# Nanobody design against a bacterial Rrf2 family transcriptional regulator

Target sequence: MISQKAKYALRALVSLARTGRGETMMIGEISKEQSIPKKFLEQILLELKRAGYVASRRGRAGGYELLMAPERIMYGDVLRLIDGPIAPLPCLSKIAYRKCEDCREEASCEVRHVFERVTLATREVLDQTSLADSLRLEELPV

Starting nanobody, numbered sequentially along the chain like the target: DVQLQASGGGSVQAGGSLRLSCVASQNLGRFYSLGWYRQVPGSQRERVALITPRGIIYAGSVEGRFTISRDNAKNSIYLQMNNLKPEDSAVYYCRANNWDGYWGQGTQVTVSS

The two are predicted to dock like this:
Amino acid sequence: MISQKAKYALRALVSLARTGRGETMMIGEISKEQSIPKKFLEQILLELKRAGYVASRRGRAGGYELLMAPERIMYGDVLRLIDGPIAPLPCLSKIAYRKCEDCREEASCEVRHVFERVTLATREVLDQTSLADSLRLEELPV
Amino acid sequence: DVQLQASGGGSVQAGGSLRLSCVASQNLGRFYSLGWYRQVPGSQRERVALITPRGIIYAGSVEGRFTISRDNAKNSIYLQMNNLKPEDSAVYYCRANNWDGYWGQGTQVTVSS
Repeated sequence: MISQKAKYALRALVSLARTGRGETMMIGEISKEQSIPKKFLEQILLELKRAGYVASRRGRAGGYELLMAPERIMYGDVLRLIDGPIAPLPCLSKIAYRKCEDCREEASCEVRHVFERVTLATREVLDQTSLADSLRLEELPV
Repeated sequence: DVQLQASGGGSVQAGGSLRLSCVASQNLGRFYSLGWYRQVPGSQRERVALITPRGIIYAGSVEGRFTISRDNAKNSIYLQMNNLKPEDSAVYYCRANNWDGYWGQGTQVTVSS
């Protein structure tokens, strides 16, 4: 399940990407545009900054700017940064594997086999979808 | 590279209307956003209207009076400005953004009392 924090992180990145290379948005502008509580957004932007997605700037053009082209920002990477492993079961995590407490044998677990297919499909979509793929304008009827 | 050519500015009395046009050298669907900005001397450019995938955003000062639109077949962005006020006087710039931001050369709008 995608957390509210991860959803807000993606929304913040969308706003910054729409602003453009070298342009900034103040945290209050992002908060208002995306309806994100400002204190929560501060925590999110700090994590994004530590991971190299954004920088803060001071002075006349102060605010936050996106450091990475949207084509290079993959949904799966941002979700892992904020939420950790993309897995419906602990035993399907690529990053933080652990055995389910009730699981006797992973190879024979009927539930695991079904969710393995779900997890692989989910990771494929998220790891192949960039921020740019969601930012482009749609063609409109003439 | 992207070129934007703005036109349609001019002088008009308060209460009048103008329609600005901006022709892009590329298909508009490739951009993340399309907009109009304005600037008076000594001030920062301010966003007037913006088309995004989620919808259209207007500055509060122009909402209800200005309408942004686009024509994909003509690679064109428009700003219909109605009920113009002297405080709307500025150089108007179109902008297209696909991560790199592109600006038109500007077109002067002057609204007299």

All structures and outcomes here are computed rather than measured, with each design judged at its predicted interface.

## CDR1 and the target's Leu137 loop

With p.Phe31Tyr, p.Ser33Pro and p.Ile51Met in the binder, predicted binding weakens relative to the starting design, our initial reference. In that reference, binder Phe31 makes a backbone-to-backbone hydrogen bond with target Leu137. Binder Ser33 grazes target Arg18 and Leu137, and binder Ile51, in CDR2, grazes Leu137. The variant cannot be placed reliably on the target, so its contacts cannot be read, and the mutations are dropped.

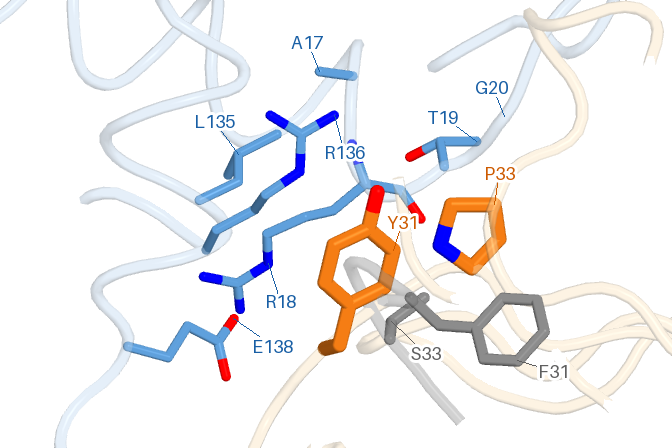
The p.Ser33Pro and p.Phe31Tyr sites near target Arg18, Leu135 and Arg136, with old side chains gray, new ones orange and target residues blue. Dashes in these pictures mark polar contacts in a single prediction; some don't hold up in repeat predictions, and the text doesn't count them.

Summary for p.Phe31Tyr alone: a large predicted setback. Again the binding mode is uncertain. Tyrosine adds only a hydroxyl and could in principle make the same backbone bond to target Leu137. The polar group may be poorly accommodated, but the contacts do not establish a cause. Phe31 stays.

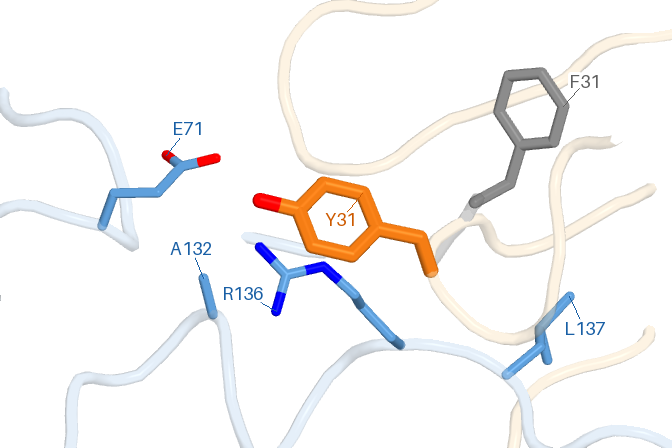
The p.Phe31Tyr variant laid onto the reference pose, with target Glu71, Ala132, Arg136 and Leu137.

In the p.Leu28Phe, p.Gly29Ser and p.Ile51Val variant, the modelled interaction with the target is preserved. Binder positions 28 and 51 only brush target Leu137, before and after. Binder Ser29 rests against target Glu138, whereas the glycine skimmed Arg136 and Leu137. These peripheral sites seem to tolerate modest changes, but with no gain the reference stands.

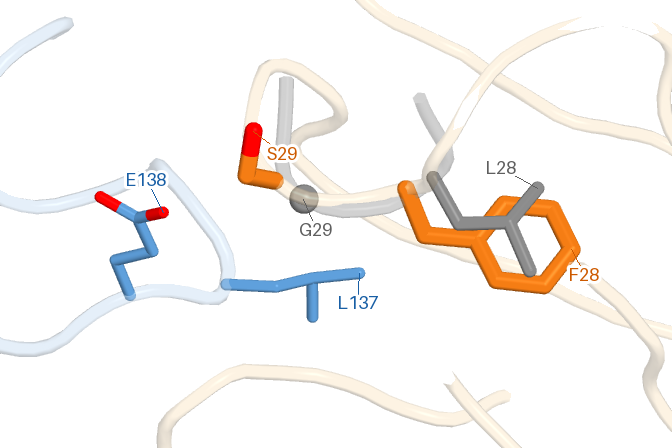
The p.Gly29Ser and p.Leu28Phe sites beside target Leu137 and Glu138.

## Polar and aromatic contacts across the CDRs

Change: p.Asp100Ser. Predicted effect on the binder's hold: looser. In CDR3, binder Asp100 forms a salt bridge with target Arg21, while the uncharged serine finds no lasting partner. Losing the charge pair is the likely cost, and aspartate is retained.

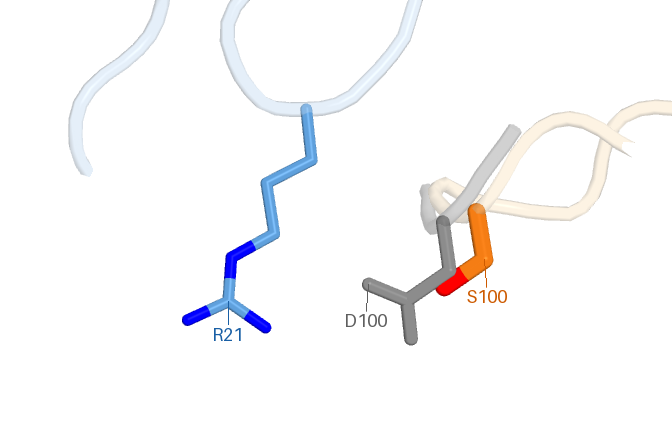
The p.Asp100Ser site with target Arg21.

With p.Leu28Ile, p.Tyr32Ala and p.Arg54Ser, computed binding weakens sharply. Binder Tyr32 normally lies against target Pro70, Leu135 and Arg136 and hydrogen-bonds to Glu71. Alanine has neither the ring nor the hydroxyl for this. The other mutations alter a marginal contact with target Leu137 and remove a positive charge near target Arg18. Tyrosine loss is the natural suspect, although it is not isolated and no dependable pose emerges. The set is discarded.

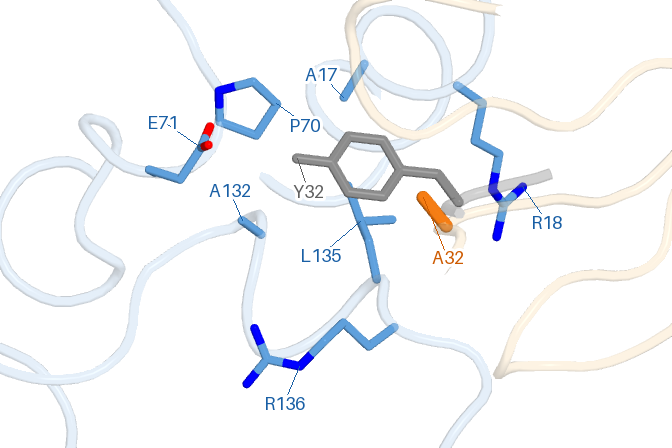
The p.Tyr32Ala site among target Pro70, Glu71, Leu135 and Arg136.

Summary for p.Tyr32Leu, p.Ser33Ala and p.Asn97Leu: a predicted setback. Leucine keeps binder position 32 hydrophobic but lacks a flat ring, and alanine removes the hydroxyl at 33. In CDR3, binder Asn97 hydrogen-bonds to the backbone of target Ala17 and Arg18, which a leucine side chain cannot do. With the variant's placement unresolved, any of these losses could matter, and none is adopted.

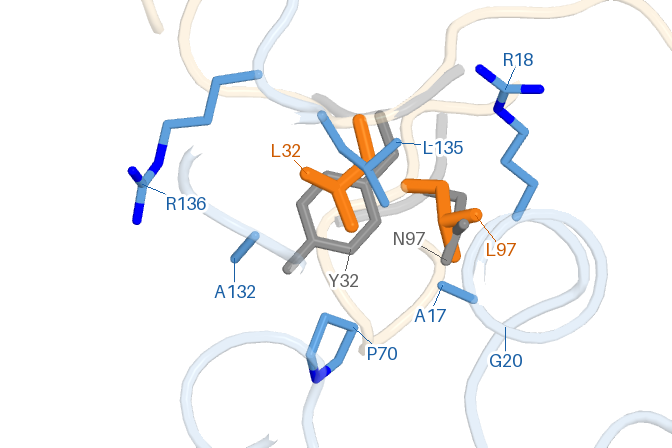
The p.Tyr32Leu and p.Asn97Leu sites with target Ala17, Arg18, Pro70 and Leu135.

## CDR1 and CDR2 along the target's C-terminal stretch

In the p.Ile51Arg variant, the predicted interaction is weakened. Binder Ile51 hardly reaches target Leu137, and the arginine variant docks with little certainty. Since valine is tolerated here in combination, a long, charged side chain may disturb the binder's own packing. Isoleucine remains.

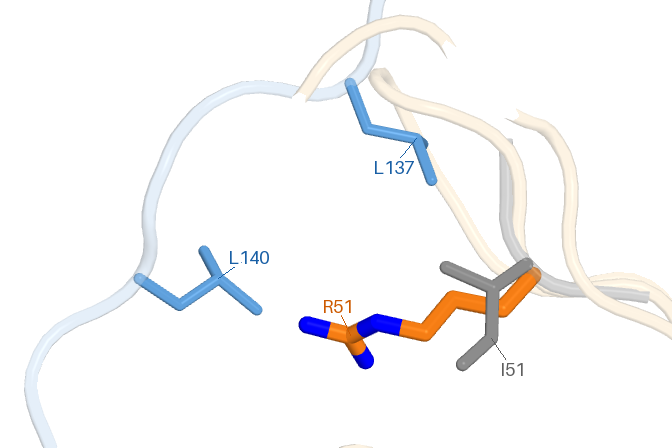
The p.Ile51Arg variant laid onto the reference pose, near target Leu137 and Leu140.

Change: p.Gly29Tyr, p.Arg30Gly and p.Pro53Ser. Expected effect on the binder's hold: tighter. Binder Tyr29 lays its ring against target Glu138 and Glu139, offering surface that glycine lacks. Binder Gly30 lightly touches target Arg136 and Leu137, where the arginine grazed only Arg136. Binder Ser53 trades proline's packing on target Leu135 and Leu137 for a hydrogen bond to the Ser134 backbone. Nearby, binder Thr52 gains a hydrogen bond to target Arg18.

Added packing, a more flexible CDR1 and new polar contacts could all contribute, so the credit belongs to the set. This design becomes the reference.

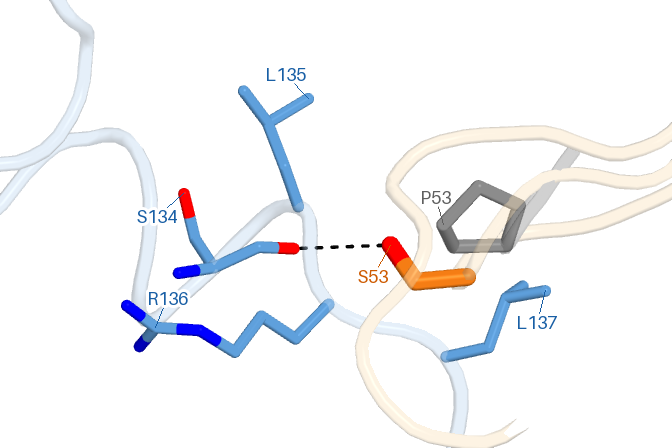
The p.Pro53Ser site beside target Ser134, Leu135, Arg136 and Leu137.

With p.Tyr32Arg, p.Leu34Ile and p.Thr52Glu, predicted binding falls far below the new reference. There, binder Tyr32 also packs against target Ala132, binder Leu34 against target Leu137, and binder Thr52 both packs against and bonds to target Arg18. Opposite charges might seem attractive, with binder Arg32 near target Glu71 and binder Glu52 near target Arg18, yet no credible pose results. Charge pairing may not compensate for altered shape, and the mutations are dropped.

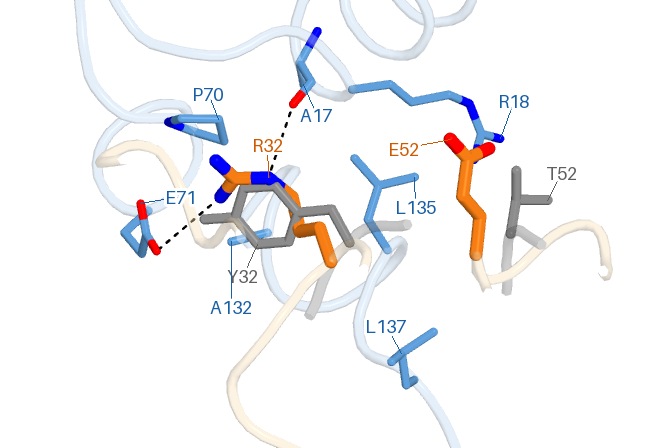
The p.Tyr32Arg and p.Thr52Glu sites with target Arg18, Pro70, Glu71 and Leu135.

Summary for p.Tyr29Lys: a neutral change in the prediction. Binder Lys29 keeps the packing against target Glu139 but loses Glu138 and forms no salt bridge. Binder Ser53 meanwhile settles against target Leu135. Position 29 apparently does not require a ring, though the reference keeps tyrosine.

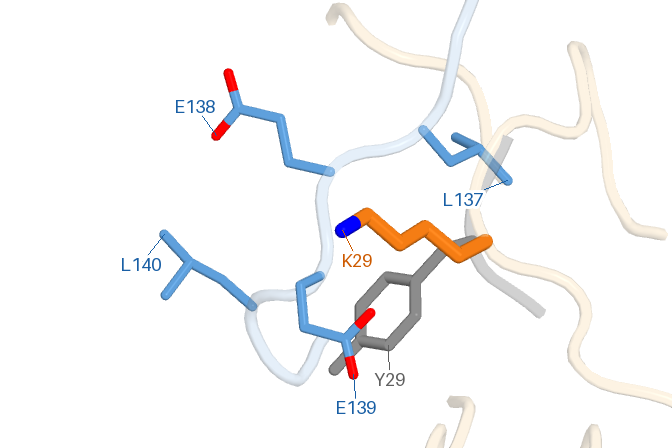
The p.Tyr29Lys site beside target Glu138 and Glu139.

## CDR3 and CDR1 around target Arg18 and Arg21

In the p.Asp100Glu variant, the computed interaction is preserved. The longer acid still pairs with target Arg21, and binder Ser33 picks up a hydrogen bond to the target's Arg18 backbone. Taken with the serine result, this suggests that charge matters more than length at binder position 100. Asp100 is kept.

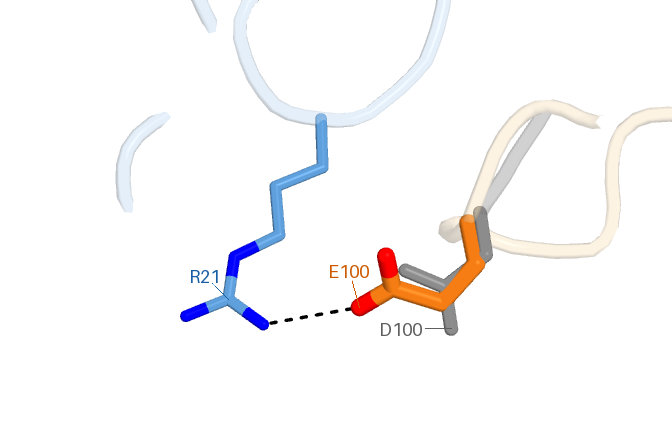
The p.Asp100Glu site with target Arg21.

Change: p.Tyr29Arg, p.Phe31Trp and p.Trp99Gln. Predicted effect on the binder's hold: much looser. Binder Trp99 spreads across target Gly20, Arg21, Leu66, Ala69 and Pro70. Glutamine retains the backbone hydrogen bond with Arg21 but packs only against Pro70.

Binder Trp31 keeps the backbone bond to target Leu137. Binder Arg29 gives up packing on target Glu138 but gains a salt bridge with Glu139, and the binder's framework Arg70 bonds to the Glu138 backbone. Losing the broad indole surface at 99 plausibly outweighs these gains, although Trp31 may also carry a cost. The reference is unchanged.

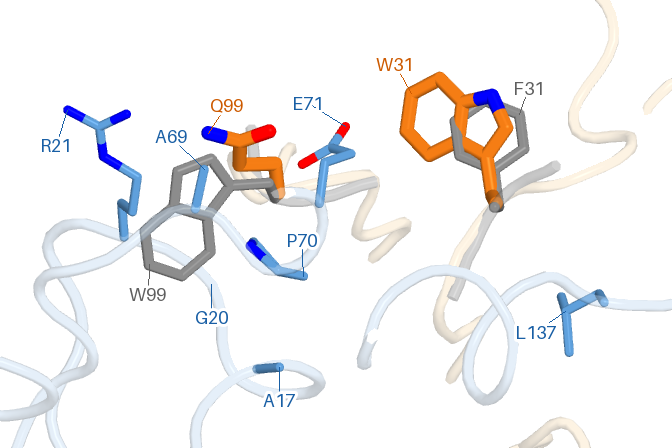
The p.Trp99Gln and p.Phe31Trp sites with target Gly20, Arg21, Ala69, Pro70 and Leu137.

With p.Gly30Arg, p.Phe31Trp and p.Ser33Leu, modelled binding weakens. The restored binder Arg30 grazes target Arg136 but not Leu137, while binder Trp31 again holds its backbone bond. Binder Leu33 now presses against target Arg18, and binder Ile51 against target Leu137. However, hydrogen bonds disappear between binder Thr52 and target Arg18, and between binder Asn97 and the target's Ala17 backbone. The bulkier leucine may crowd this polar network, but it is not tested alone. The set is not kept.

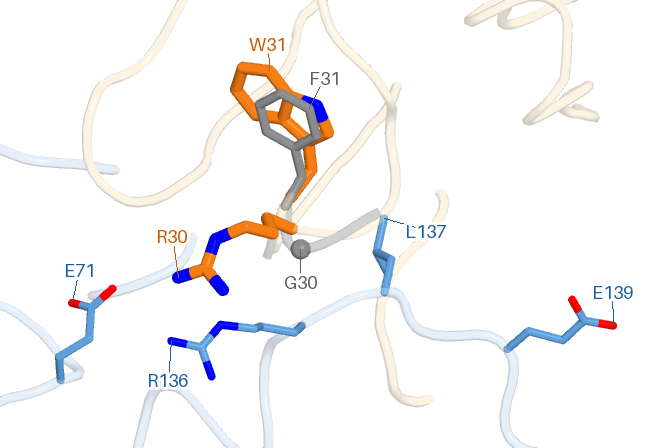
The p.Phe31Trp and p.Gly30Arg sites near target Glu71, Arg136, Leu137 and Glu139.

## CDR2 and its surroundings

Summary for p.Tyr32Glu, p.Leu50Phe and p.Thr52Arg: a major predicted setback. The model finds no convincing placement. Binder Glu32 replaces the packing ring with a negative charge near target Glu71. Binder Arg52 replaces a hydrogen-bond partner of target Arg18 with a like charge, and binder Phe50 adds bulk where leucine just brushed that arginine. Repulsion and lost packing are both plausible causes, and the reference stands.

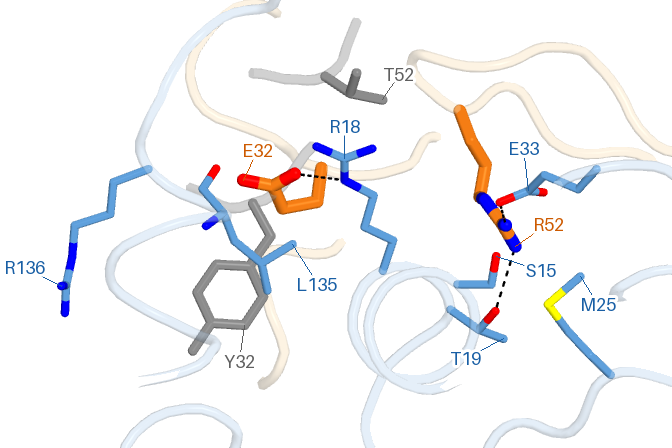
The p.Tyr32Glu and p.Thr52Arg sites with target Arg18, Glu33, Leu135 and Arg136.

In the p.Arg54Tyr variant, the expected interaction is preserved. Binder Arg54 has no persistent target contact in the current reference, and tyrosine only skims target Ser134. The position appears to contribute little, and arginine stays.

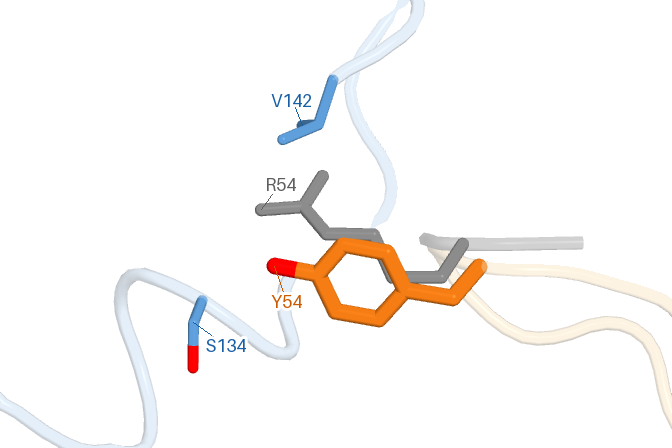
The p.Arg54Tyr site with target Ser134 and Val142.

Change: p.Ile56Pro. Predicted effect on the binder's hold: tighter. Neither residue at binder position 56 makes steady contact with the target. Binder Ser33 gains a hydrogen bond to the target's Arg18 backbone, but that bond also appears with p.Asp100Glu without benefit, so the contacts do not fully explain the result. Proline restricts backbone motion and may hold CDR2 in a favorable shape. The mutation is carried forward.

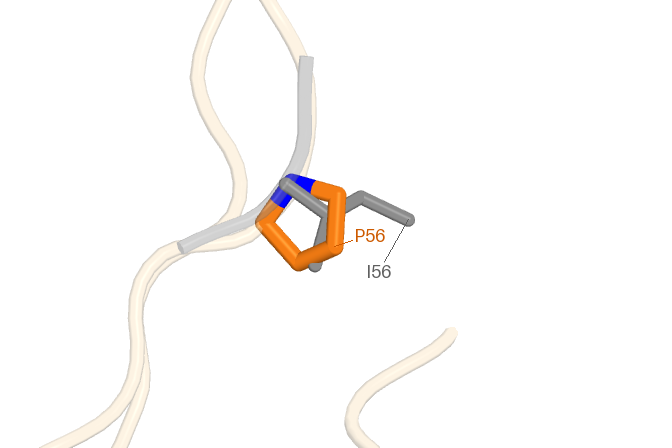
The p.Ile56Pro site, with no target residue close enough to be drawn.

## The assembled interface

The best design overall combines p.Gly29Tyr, p.Arg30Gly, p.Pro53Ser and p.Ile56Pro. It is predicted to bind far better than the starting nanobody, with moderate confidence in the modelled interface. In this model, binder Gly30 joins Phe31 in backbone bonding to target Leu137, and the binder's framework Arg47 forms a salt bridge with target Glu33. Binder Tyr32 keeps its packing but no longer shows the hydrogen bond to target Glu71.

Final sequence: DVQLQASGGGSVQAGGSLRLSCVASQNLYGFYSLGWYRQVPGSQRERVALITSRGPIYAGSVEGRFTISRDNAKNSIYLQMNNLKPEDSAVYYCRANNWDGYWGQGTQVTVSS

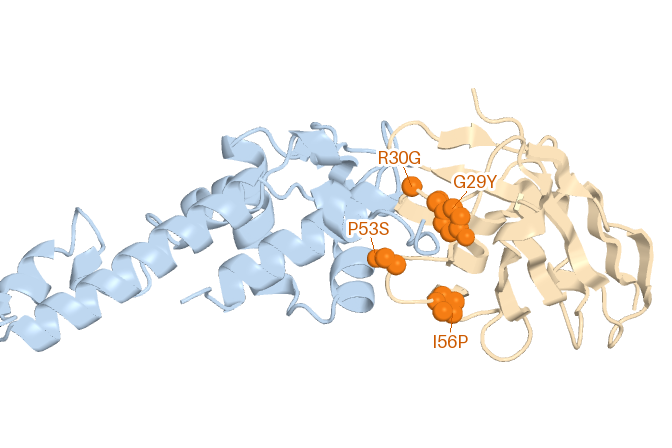
The whole final complex, with the target pale blue, the binder pale orange and side chains that differ from the start as orange spheres.

## What the target wants from a binder

The predictions favor broad aromatic side chains on either side of target Pro70: binder Tyr32 toward Ala132, Leu135 and Arg136, and binder Trp99 toward Gly20, Arg21 and the Leu66 to Ala69 segment. Every design replacing either fares worse, though always with other mutations present. Target Leu137 is held by the binder's backbone at Gly30 and Phe31 and by packing from binder Leu34 and Arg70.

Around target Ala17 to Thr19, the models favor hydrogen-bonding side chains: compact ones at binder Ser33, Thr52 and Asn97, with binder Arg95 reaching the Thr19 backbone. Target Arg21 calls for an acid at binder position 100. Binder Ser53, bonding to target Ser134, belongs to a favorable set with Tyr29 and Gly30, and binder Pro56 seems to help indirectly. Binder positions 29 and 54 allow some variety.

The clearest binder changes to avoid, by these predictions, are tyrosine at 31, arginine at 51 and loss of the acid at 100. Bulk at 33 and charge at 32 or 52 also look unfavorable, although that evidence comes only from combined mutations.